A tyrosine on a helix lies amid leucine, methionine and valine side chains at this site on the target, a thioredoxin family protein from Bacillaceae. The binder is a nanobody. All structures and binding outcomes here are computed, and none is measured.

Target sequence: MEIINDEKELSSMIKCDSRFIYFFTPMCGTCKLAHHFLTIVERLEMIPTIYTVDLNYVKSFADKWQIKSVPCLVYVHNGEVINKLYRFESVTNVYQFIENER

Starting nanobody: QVQLVESGGGLVQPGGSLRLSCVASGFTISGYLMNWFRQAPGKEREFVAGVFSSRGRAYYADSVKGRFTVSRDDAKNTVYLQMNSLKPEDTGVYYCKRIDLDRLQYLWGQGTQVTVSS

In silico complex, binder last:
Amino acid sequence: MEIINDEKELSSMIKCDSRFIYFFTPMCGTCKLAHHFLTIVERLEMIPTIYTVDLNYVKSFADKWQIKSVPCLVYVHNGEVINKLYRFESVTNVYQFIENER
Amino acid sequence: QVQLVESGGGLVQPGGSLRLSCVASGFTISGYLMNWFRQAPGKEREFVAGVFSSRGRAYYADSVKGRFTVSRDDAKNTVYLQMNSLKPEDTGVYYCKRIDLDRLQYLWGQGTQVTVSS
């Protein structure tokens, strides 16, 4: 997974193409497990790069994209939020979210 | 006695077709990601195609996209690989792989030989 902790970099990166963006905070108790699920999924065949963002560095996106809680996996297409996943639950559920959106 | 058994390999001329089968026994393929890999002599195994469910999207390596079709019949506990417009570069041993996403466990078949030669 690639790390982005700058609002200008994140804004530029999402302008075109499709992206999966994982939002977390260091104080989030459930984010460690969510991160672990994402590391497993990313090692599978034909999985796109997942970007990791500490929401504390991009607080304007919390309001802009209506991110209600972390962990949150967001699918963005050409700068627009298409769908969000809050309940990761299992590696299989995360994989199916990625498969269904891309 | 959990196993995967591939079949349908053989010798075929360039431009020909083959249909591979992977029959699972000792478990049901429902709920597992099922992939095909291949290995040419002296090379590492490479991903060919995969599918999670009979109604889900299939994924293909660029080298086979448009020529190969992966499918699964969960009622017959079988995964298929339809290979069309075969090229000498497709020669190798083809393996079926079961992936248990939640347990991070993998099961490989024994493989079936595909030889594309004039």

Numbering is sequential along each chain, not by an antibody scheme. Initially, the binder's Leu33, Phe52 and Leu101 meet that tyrosine, the target's Tyr95, while framework residues Phe37 and Phe47 lie against the target's Glu45. Each candidate changes the binder and is compared with the reference, the best design so far.

## Candidate 1

Arg57Pro: keep or toss, binding-wise?

Result: Toss; predicted binding worsens. In CDR2, Arg57 hydrogen-bonds to the backbone of the target's Arg102, despite their like charges. Proline cannot donate that bond and stiffens the loop, which may explain why no reliable pose emerges.

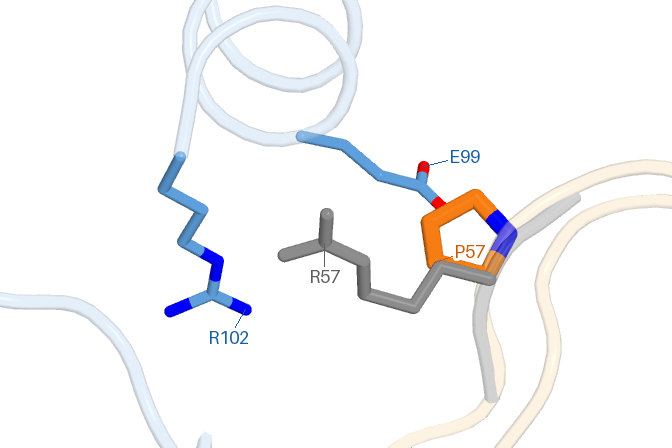
Arg57Pro on the reference pose near the target's Glu99 and Arg102, with the old side chain gray, the new orange and target residues blue. Throughout, dashed lines are the polar contacts of just the one model drawn; some don't hold up in repeat predictions, and the text doesn't count them.

## Candidate 2

What happens to affinity when Phe52Leu, Tyr59Ser and Asp102Glu are introduced?

Result: Predicted affinity holds about steady, in a different pose, and the reference stays. Position 52 trades the target's Tyr95 and Gln96 for Thr92. Position 59 leaves the target's Met46, Glu99 and Arg102 and only grazes Gln96. Glu102 loses the aspartate's hydrogen bonds to the target's Val91 and Thr92. Gains and losses may be cancelling.

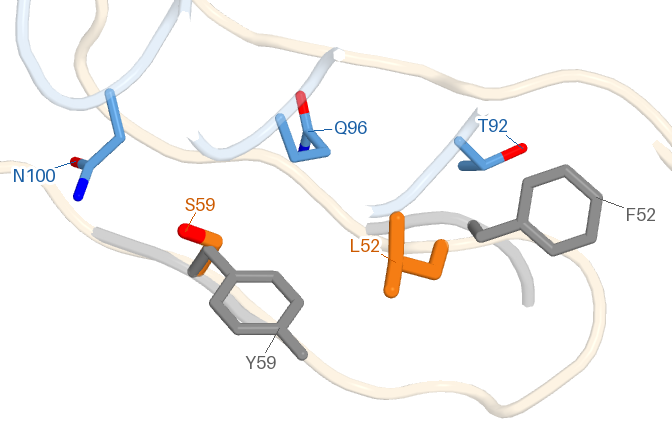
Tyr59Ser and Phe52Leu, with the old binder on the new pose, near the target's Thr92, Gln96 and Asn100.

## Candidate 3

If we make Leu33Pro, do we lose affinity?

Result: Yes, predicted affinity falls. Leu33, in CDR1, rests against the target's Tyr95, whereas the proline version has no dependable pose. Proline's shorter reach or constrained backbone may be responsible.

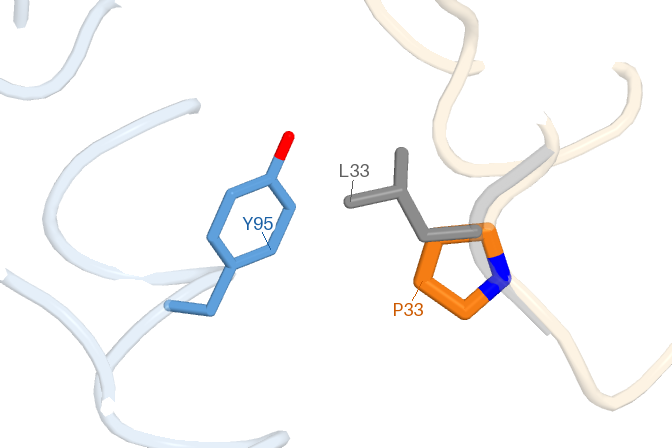
Leu33Pro on the reference pose, beside the target's Tyr95.

## Candidate 4

Is binding lower or higher after Leu33Ile, Gly56Ser and Tyr59Phe?

Result: Lower, by prediction, with the pose uncertain. Isoleucine reshapes the contact with the target's Tyr95, and phenylalanine lacks the hydroxyl for bonding to the target's Arg102. Gly56 has no lasting contact but may help CDR2 turn. No single change can be blamed.

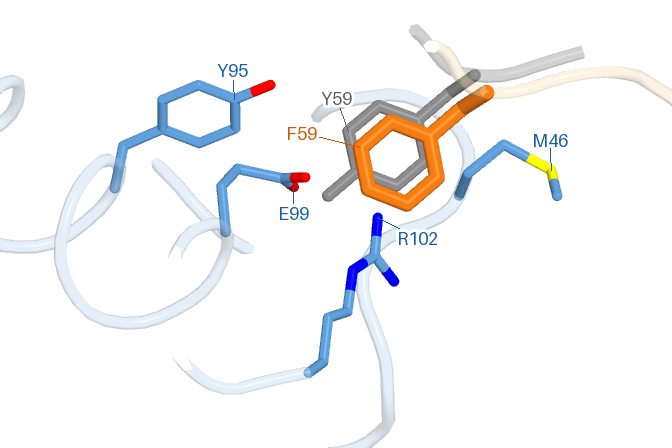
Tyr59Phe among the target's Met46, Tyr95, Glu99 and Arg102.

## Candidate 5

Arg57Tyr, Ile99Leu and Leu104Phe: keep or toss?

Result: Toss; modelled binding worsens. In the reference, Arg57 bonds to the target's Arg102 backbone, while in CDR3 Ile99 brushes the target's Leu44 and Leu104 meets its Ile40. The new rings may fit poorly, but without a trustworthy pose the cause stays open.

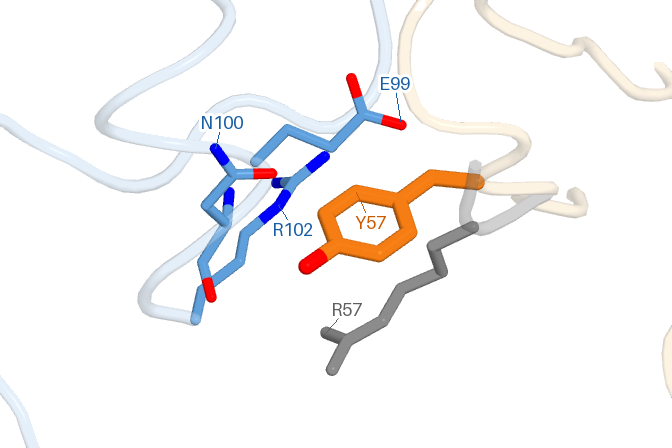
Arg57Tyr on the reference pose, near the target's Glu99, Asn100 and Arg102.

## Candidate 6

What happens to affinity when Tyr59Ser is introduced alone?

Result: Predicted affinity rises, and this becomes the reference. Tyr59 lies against the target's Met46, Glu99 and Arg102, hydrogen-bonding to the arginine. Serine gives up the ring's packing but bonds to both Glu99 and Arg102. This charged patch seems to value well-placed polar groups over aromatic bulk.

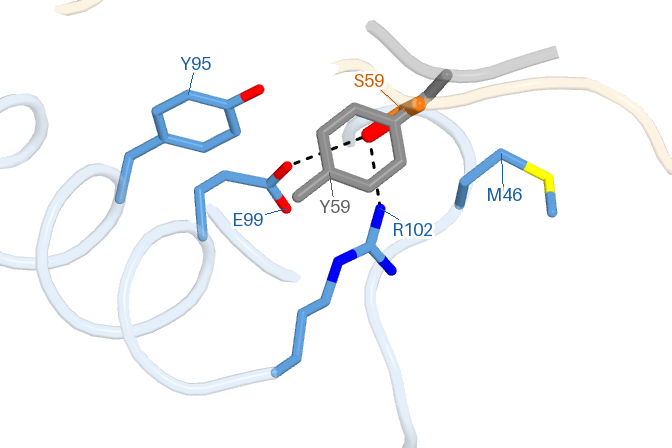
Tyr59Ser with the target's Met46, Tyr95, Glu99 and Arg102.

## Candidate 7

If we make Leu33Pro, Ser54Ile and Asp102Glu, do we lose affinity?

Result: Yes, computed affinity falls, and the pose shifts. Pro33 adds the target's Leu44 and Met46 to Tyr95. Position 54, previously free, reaches the target's Tyr95, Gln96 and Glu99. However, Glu102 keeps only the bond to the target's Thr92 side chain, losing those to the backbone. The binder's Ser59 also releases Glu99, and its Phe52 slides from Thr92 and Gln96 to Met46 and Ile47. The new contacts apparently fail to repay the losses.

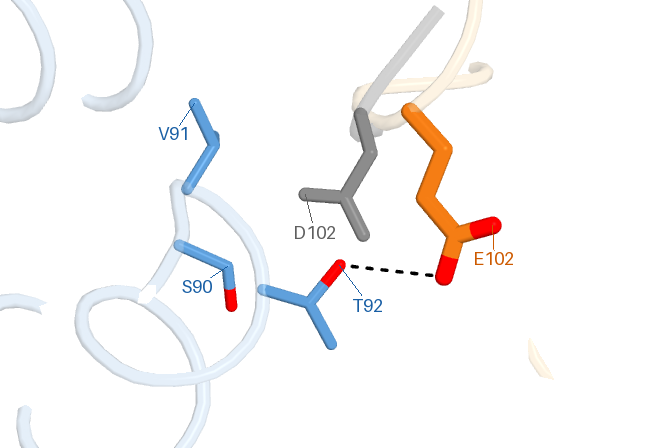
Asp102Glu beside the target's Ser90, Val91 and Thr92.

## Candidate 8

Is binding lower or higher after Leu101Phe?

Result: Neither; predicted binding is essentially the same, and the reference stays. Leu101, in CDR3, touches the target's Leu44, Thr92 and Tyr95. Phenylalanine keeps these and adds Val91 in a different pose, suggesting that this greasy patch accepts a ring without rewarding it.

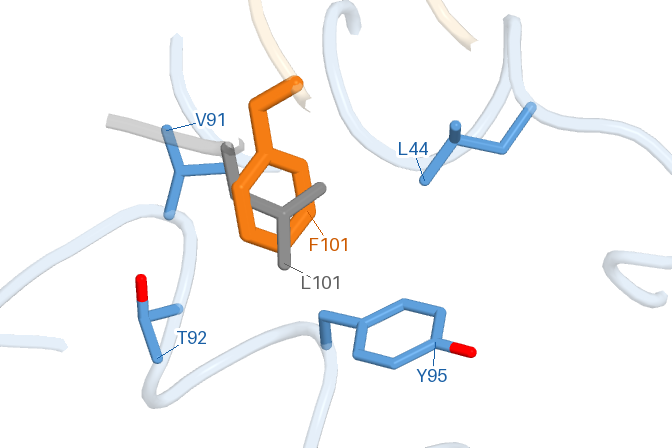
Leu101Phe among the target's Leu44, Val91, Thr92 and Tyr95.

## Candidate 9

Asp102Phe: keep or toss, binding-wise?

Result: Toss; predicted binding worsens sharply, with no convincing pose. Asp102 hydrogen-bonds to the target's Thr92 side chain and the backbone of Val91 and Thr92. These residues begin a helix, where exposed backbone NH groups typically welcome a carboxylate. Phenylalanine offers them no partner.

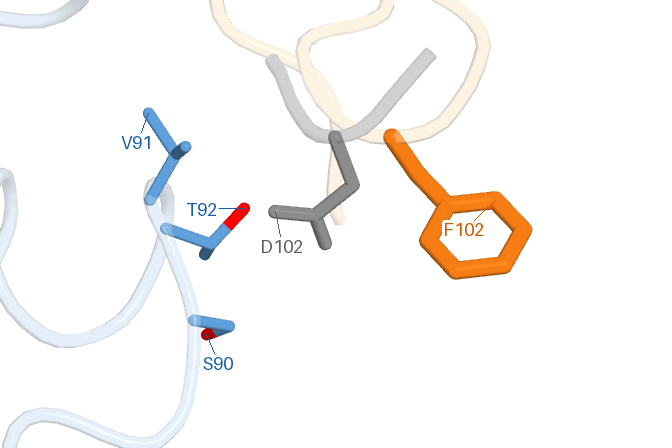
Asp102Phe on the reference pose, by the target's Ser90, Val91 and Thr92.

## Candidate 10

What happens to affinity when Ser59Tyr, Asp102Glu and Leu104Gly are introduced?

Result: Predicted affinity falls steeply, and the pose is unresolved. Tyrosine undoes the serine that bonds to the target's Glu99 and Arg102, glutamate lengthens the side chain serving the helix start, and glycine removes the one touching the target's Ile40. Each could contribute.

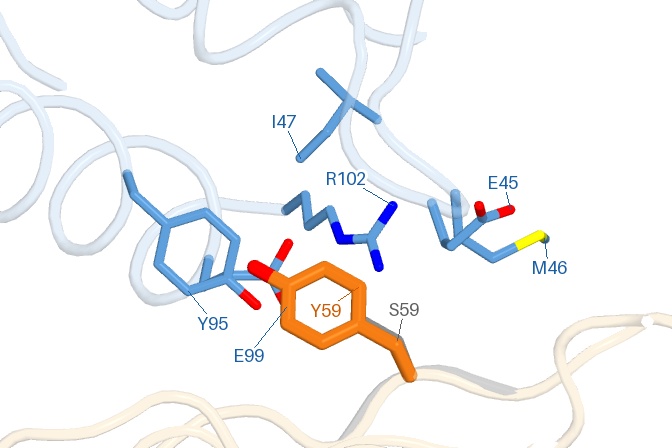
Ser59Tyr on the reference pose, near target residues including Met46, Glu99 and Arg102.

## Candidate 11

If we make Asn35Leu, do we lose affinity?

Result: Yes, modelled affinity falls, and no firm pose is found. Asn35, in CDR1, only skims the target's Glu45, so its contacts explain little. Leucine may sit poorly near that charge or disturb the nanobody itself.

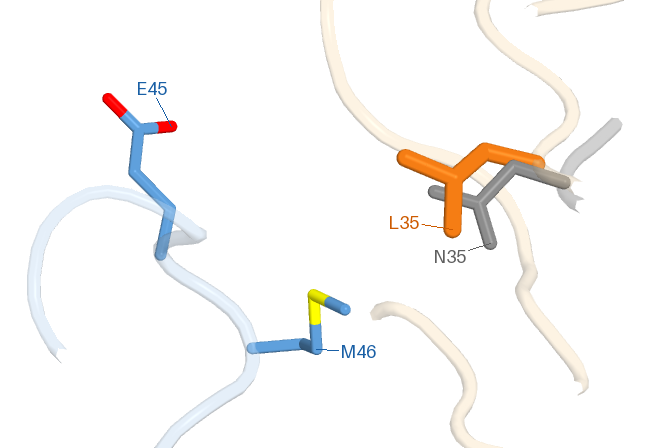
Asn35Leu near the target's Glu45 and Met46.

## Candidate 12

Is binding lower or higher after Arg57Ser, Asp102Pro and Leu104Met?

Result: Much lower, by prediction, with no credible pose. Serine lacks arginine's reach toward the target's Arg102, proline removes the carboxylate at its Val91 and Thr92, and methionine alters the contact with its Ile40. Losing those polar links is a plausible cause, though none is isolated here.

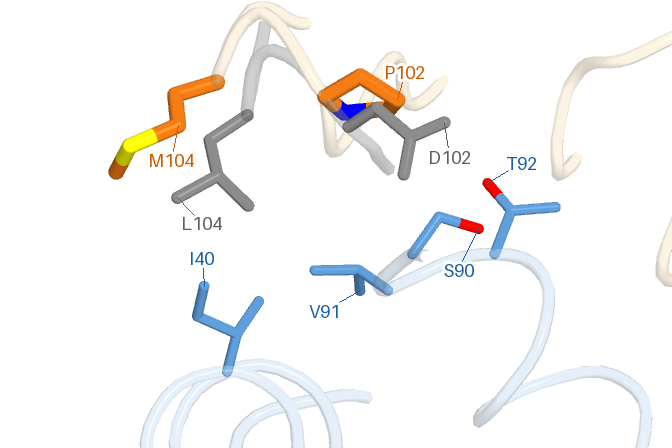
Leu104Met and Asp102Pro on the reference pose, with the target's Ile40, Ser90, Val91 and Thr92.

## Candidate 13

Asp102Tyr: keep or toss?

Result: Toss; computed binding worsens. The binder adopts another pose, in which Tyr102 has no lasting contact with the target. A hydroxyl on a bulky ring apparently cannot replace aspartate at the target's Val91 and Thr92.

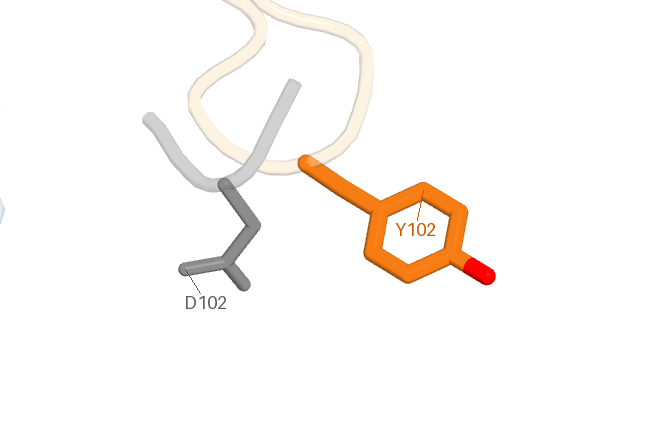
Asp102Tyr, with the old binder on the new pose and no target residue close enough to draw.

## Candidate 14

What happens to affinity when Phe52Gly is introduced?

Result: Predicted affinity drops heavily, leaving the pose in doubt. Phe52 covers the target's Thr92, Tyr95 and Gln96 along the helix. Glycine probably leaves that face bare and may loosen CDR2.

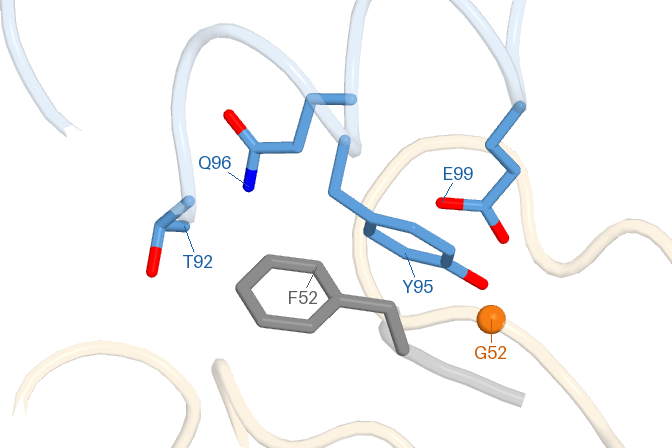
Phe52Gly against the target's Thr92, Tyr95, Gln96 and Glu99.

## Candidate 15

If we make Leu101Pro, do we lose affinity?

Result: Yes, predicted affinity falls a long way, and no pose is dependable. Proline probably cannot fill leucine's place among the target's Leu44, Thr92 and Tyr95, and it may bend CDR3 right beside the binder's Asp102.

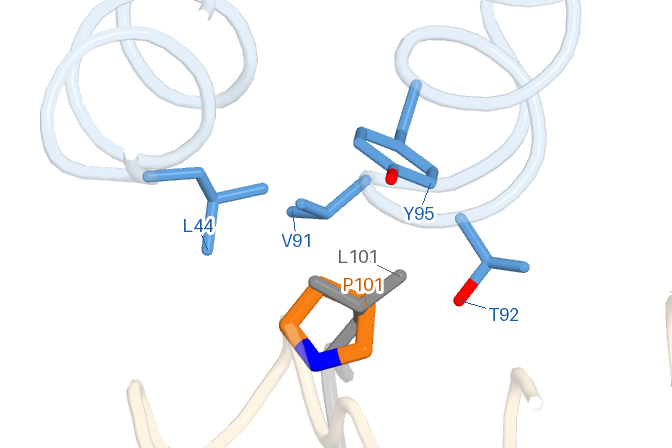
Leu101Pro among the target's Leu44, Val91, Thr92 and Tyr95.

## Candidate 16

Is binding lower or higher after Leu104Val?

Result: Higher, by prediction, so this becomes the reference. Both side chains touch the target's Ile40, and elsewhere the binder's Arg57 stops pressing against the target's Arg102. The contacts do not explain the gain, though compact valine may fit more easily.

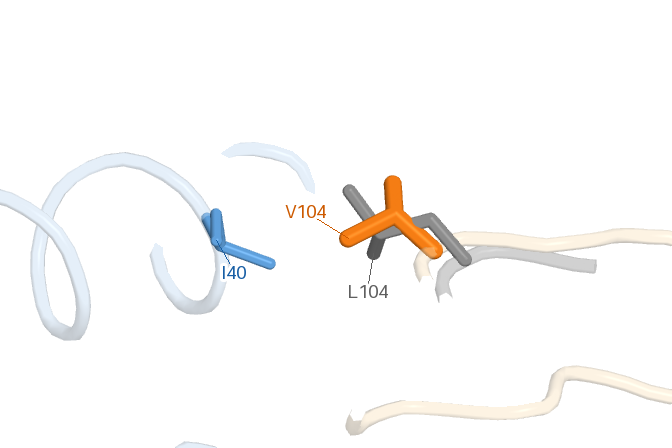
Leu104Val beside the target's Ile40.

## Candidate 17

Ala58Ser, Ser59Gln and Leu101Met: keep or toss?

Result: Keep; predicted binding improves, making this the reference. Position 58 has no stable contact either way. In the preceding reference, Ser59 touches the target's Met46 and bonds only to Arg102. Gln59 lies against both plus Glu99, and bonds to both charged residues. Met101 retains leucine's contacts with the target's Leu44, Val91, Thr92 and Tyr95. Glutamine's reach is an attractive explanation, but the credit cannot be divided.

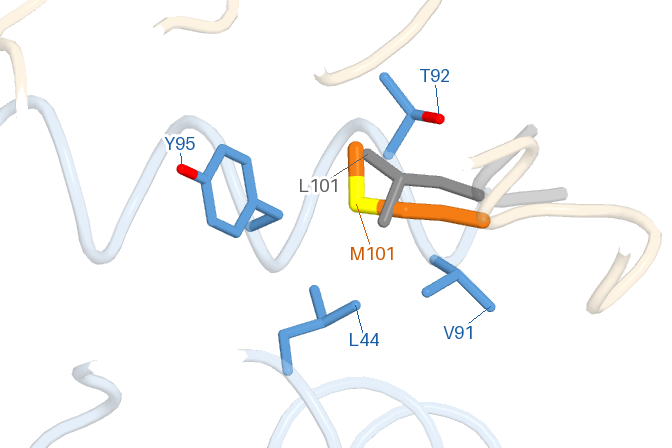
Leu101Met among the target's Leu44, Val91, Thr92 and Tyr95.

## What the target wants

Candidate 17 is the best design overall, carrying Ala58Ser, Tyr59Gln, Leu101Met and Leu104Val relative to the start. Its predicted binding is far better, and its interface is modelled with confidence.

Final nanobody: QVQLVESGGGLVQPGGSLRLSCVASGFTISGYLMNWFRQAPGKEREFVAGVFSSRGRSQYADSVKGRFTVSRDDAKNTVYLQMNSLKPEDTGVYYCKRIDMDRVQYLWGQGTQVTVSS

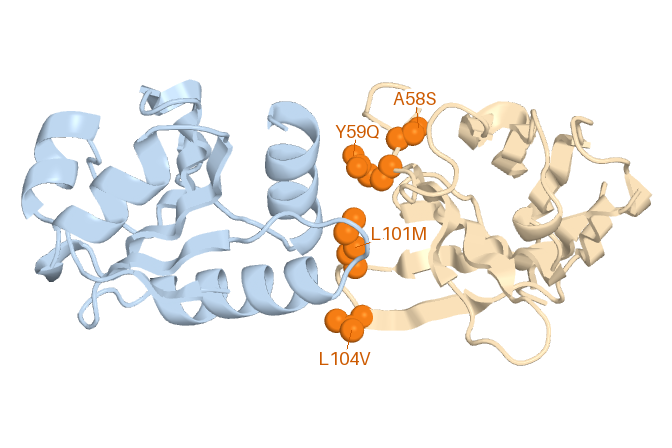
The final complex, with the target pale blue, the binder pale orange and side chains that differ from the start as orange spheres.

The predictions favor hydrophobic cover around the target's Tyr95 and Leu44, supplied by leucine at binder position 33, phenylalanine at 52, and methionine, leucine or phenylalanine at 101. Valine at 104 suits the target's Ile40, and the framework phenylalanines stay against its Glu45.

They also favor well-placed polar partners: aspartate at binder position 102 for the helix start at Val91 and Thr92, serine or glutamine at 59 for the target's Glu99 and Arg102, and arginine at 57 for that residue's backbone at the chain end. They disfavor proline at binder positions 33, 57 and 101, glycine at 52, leucine at 35, and aromatic rings at 102.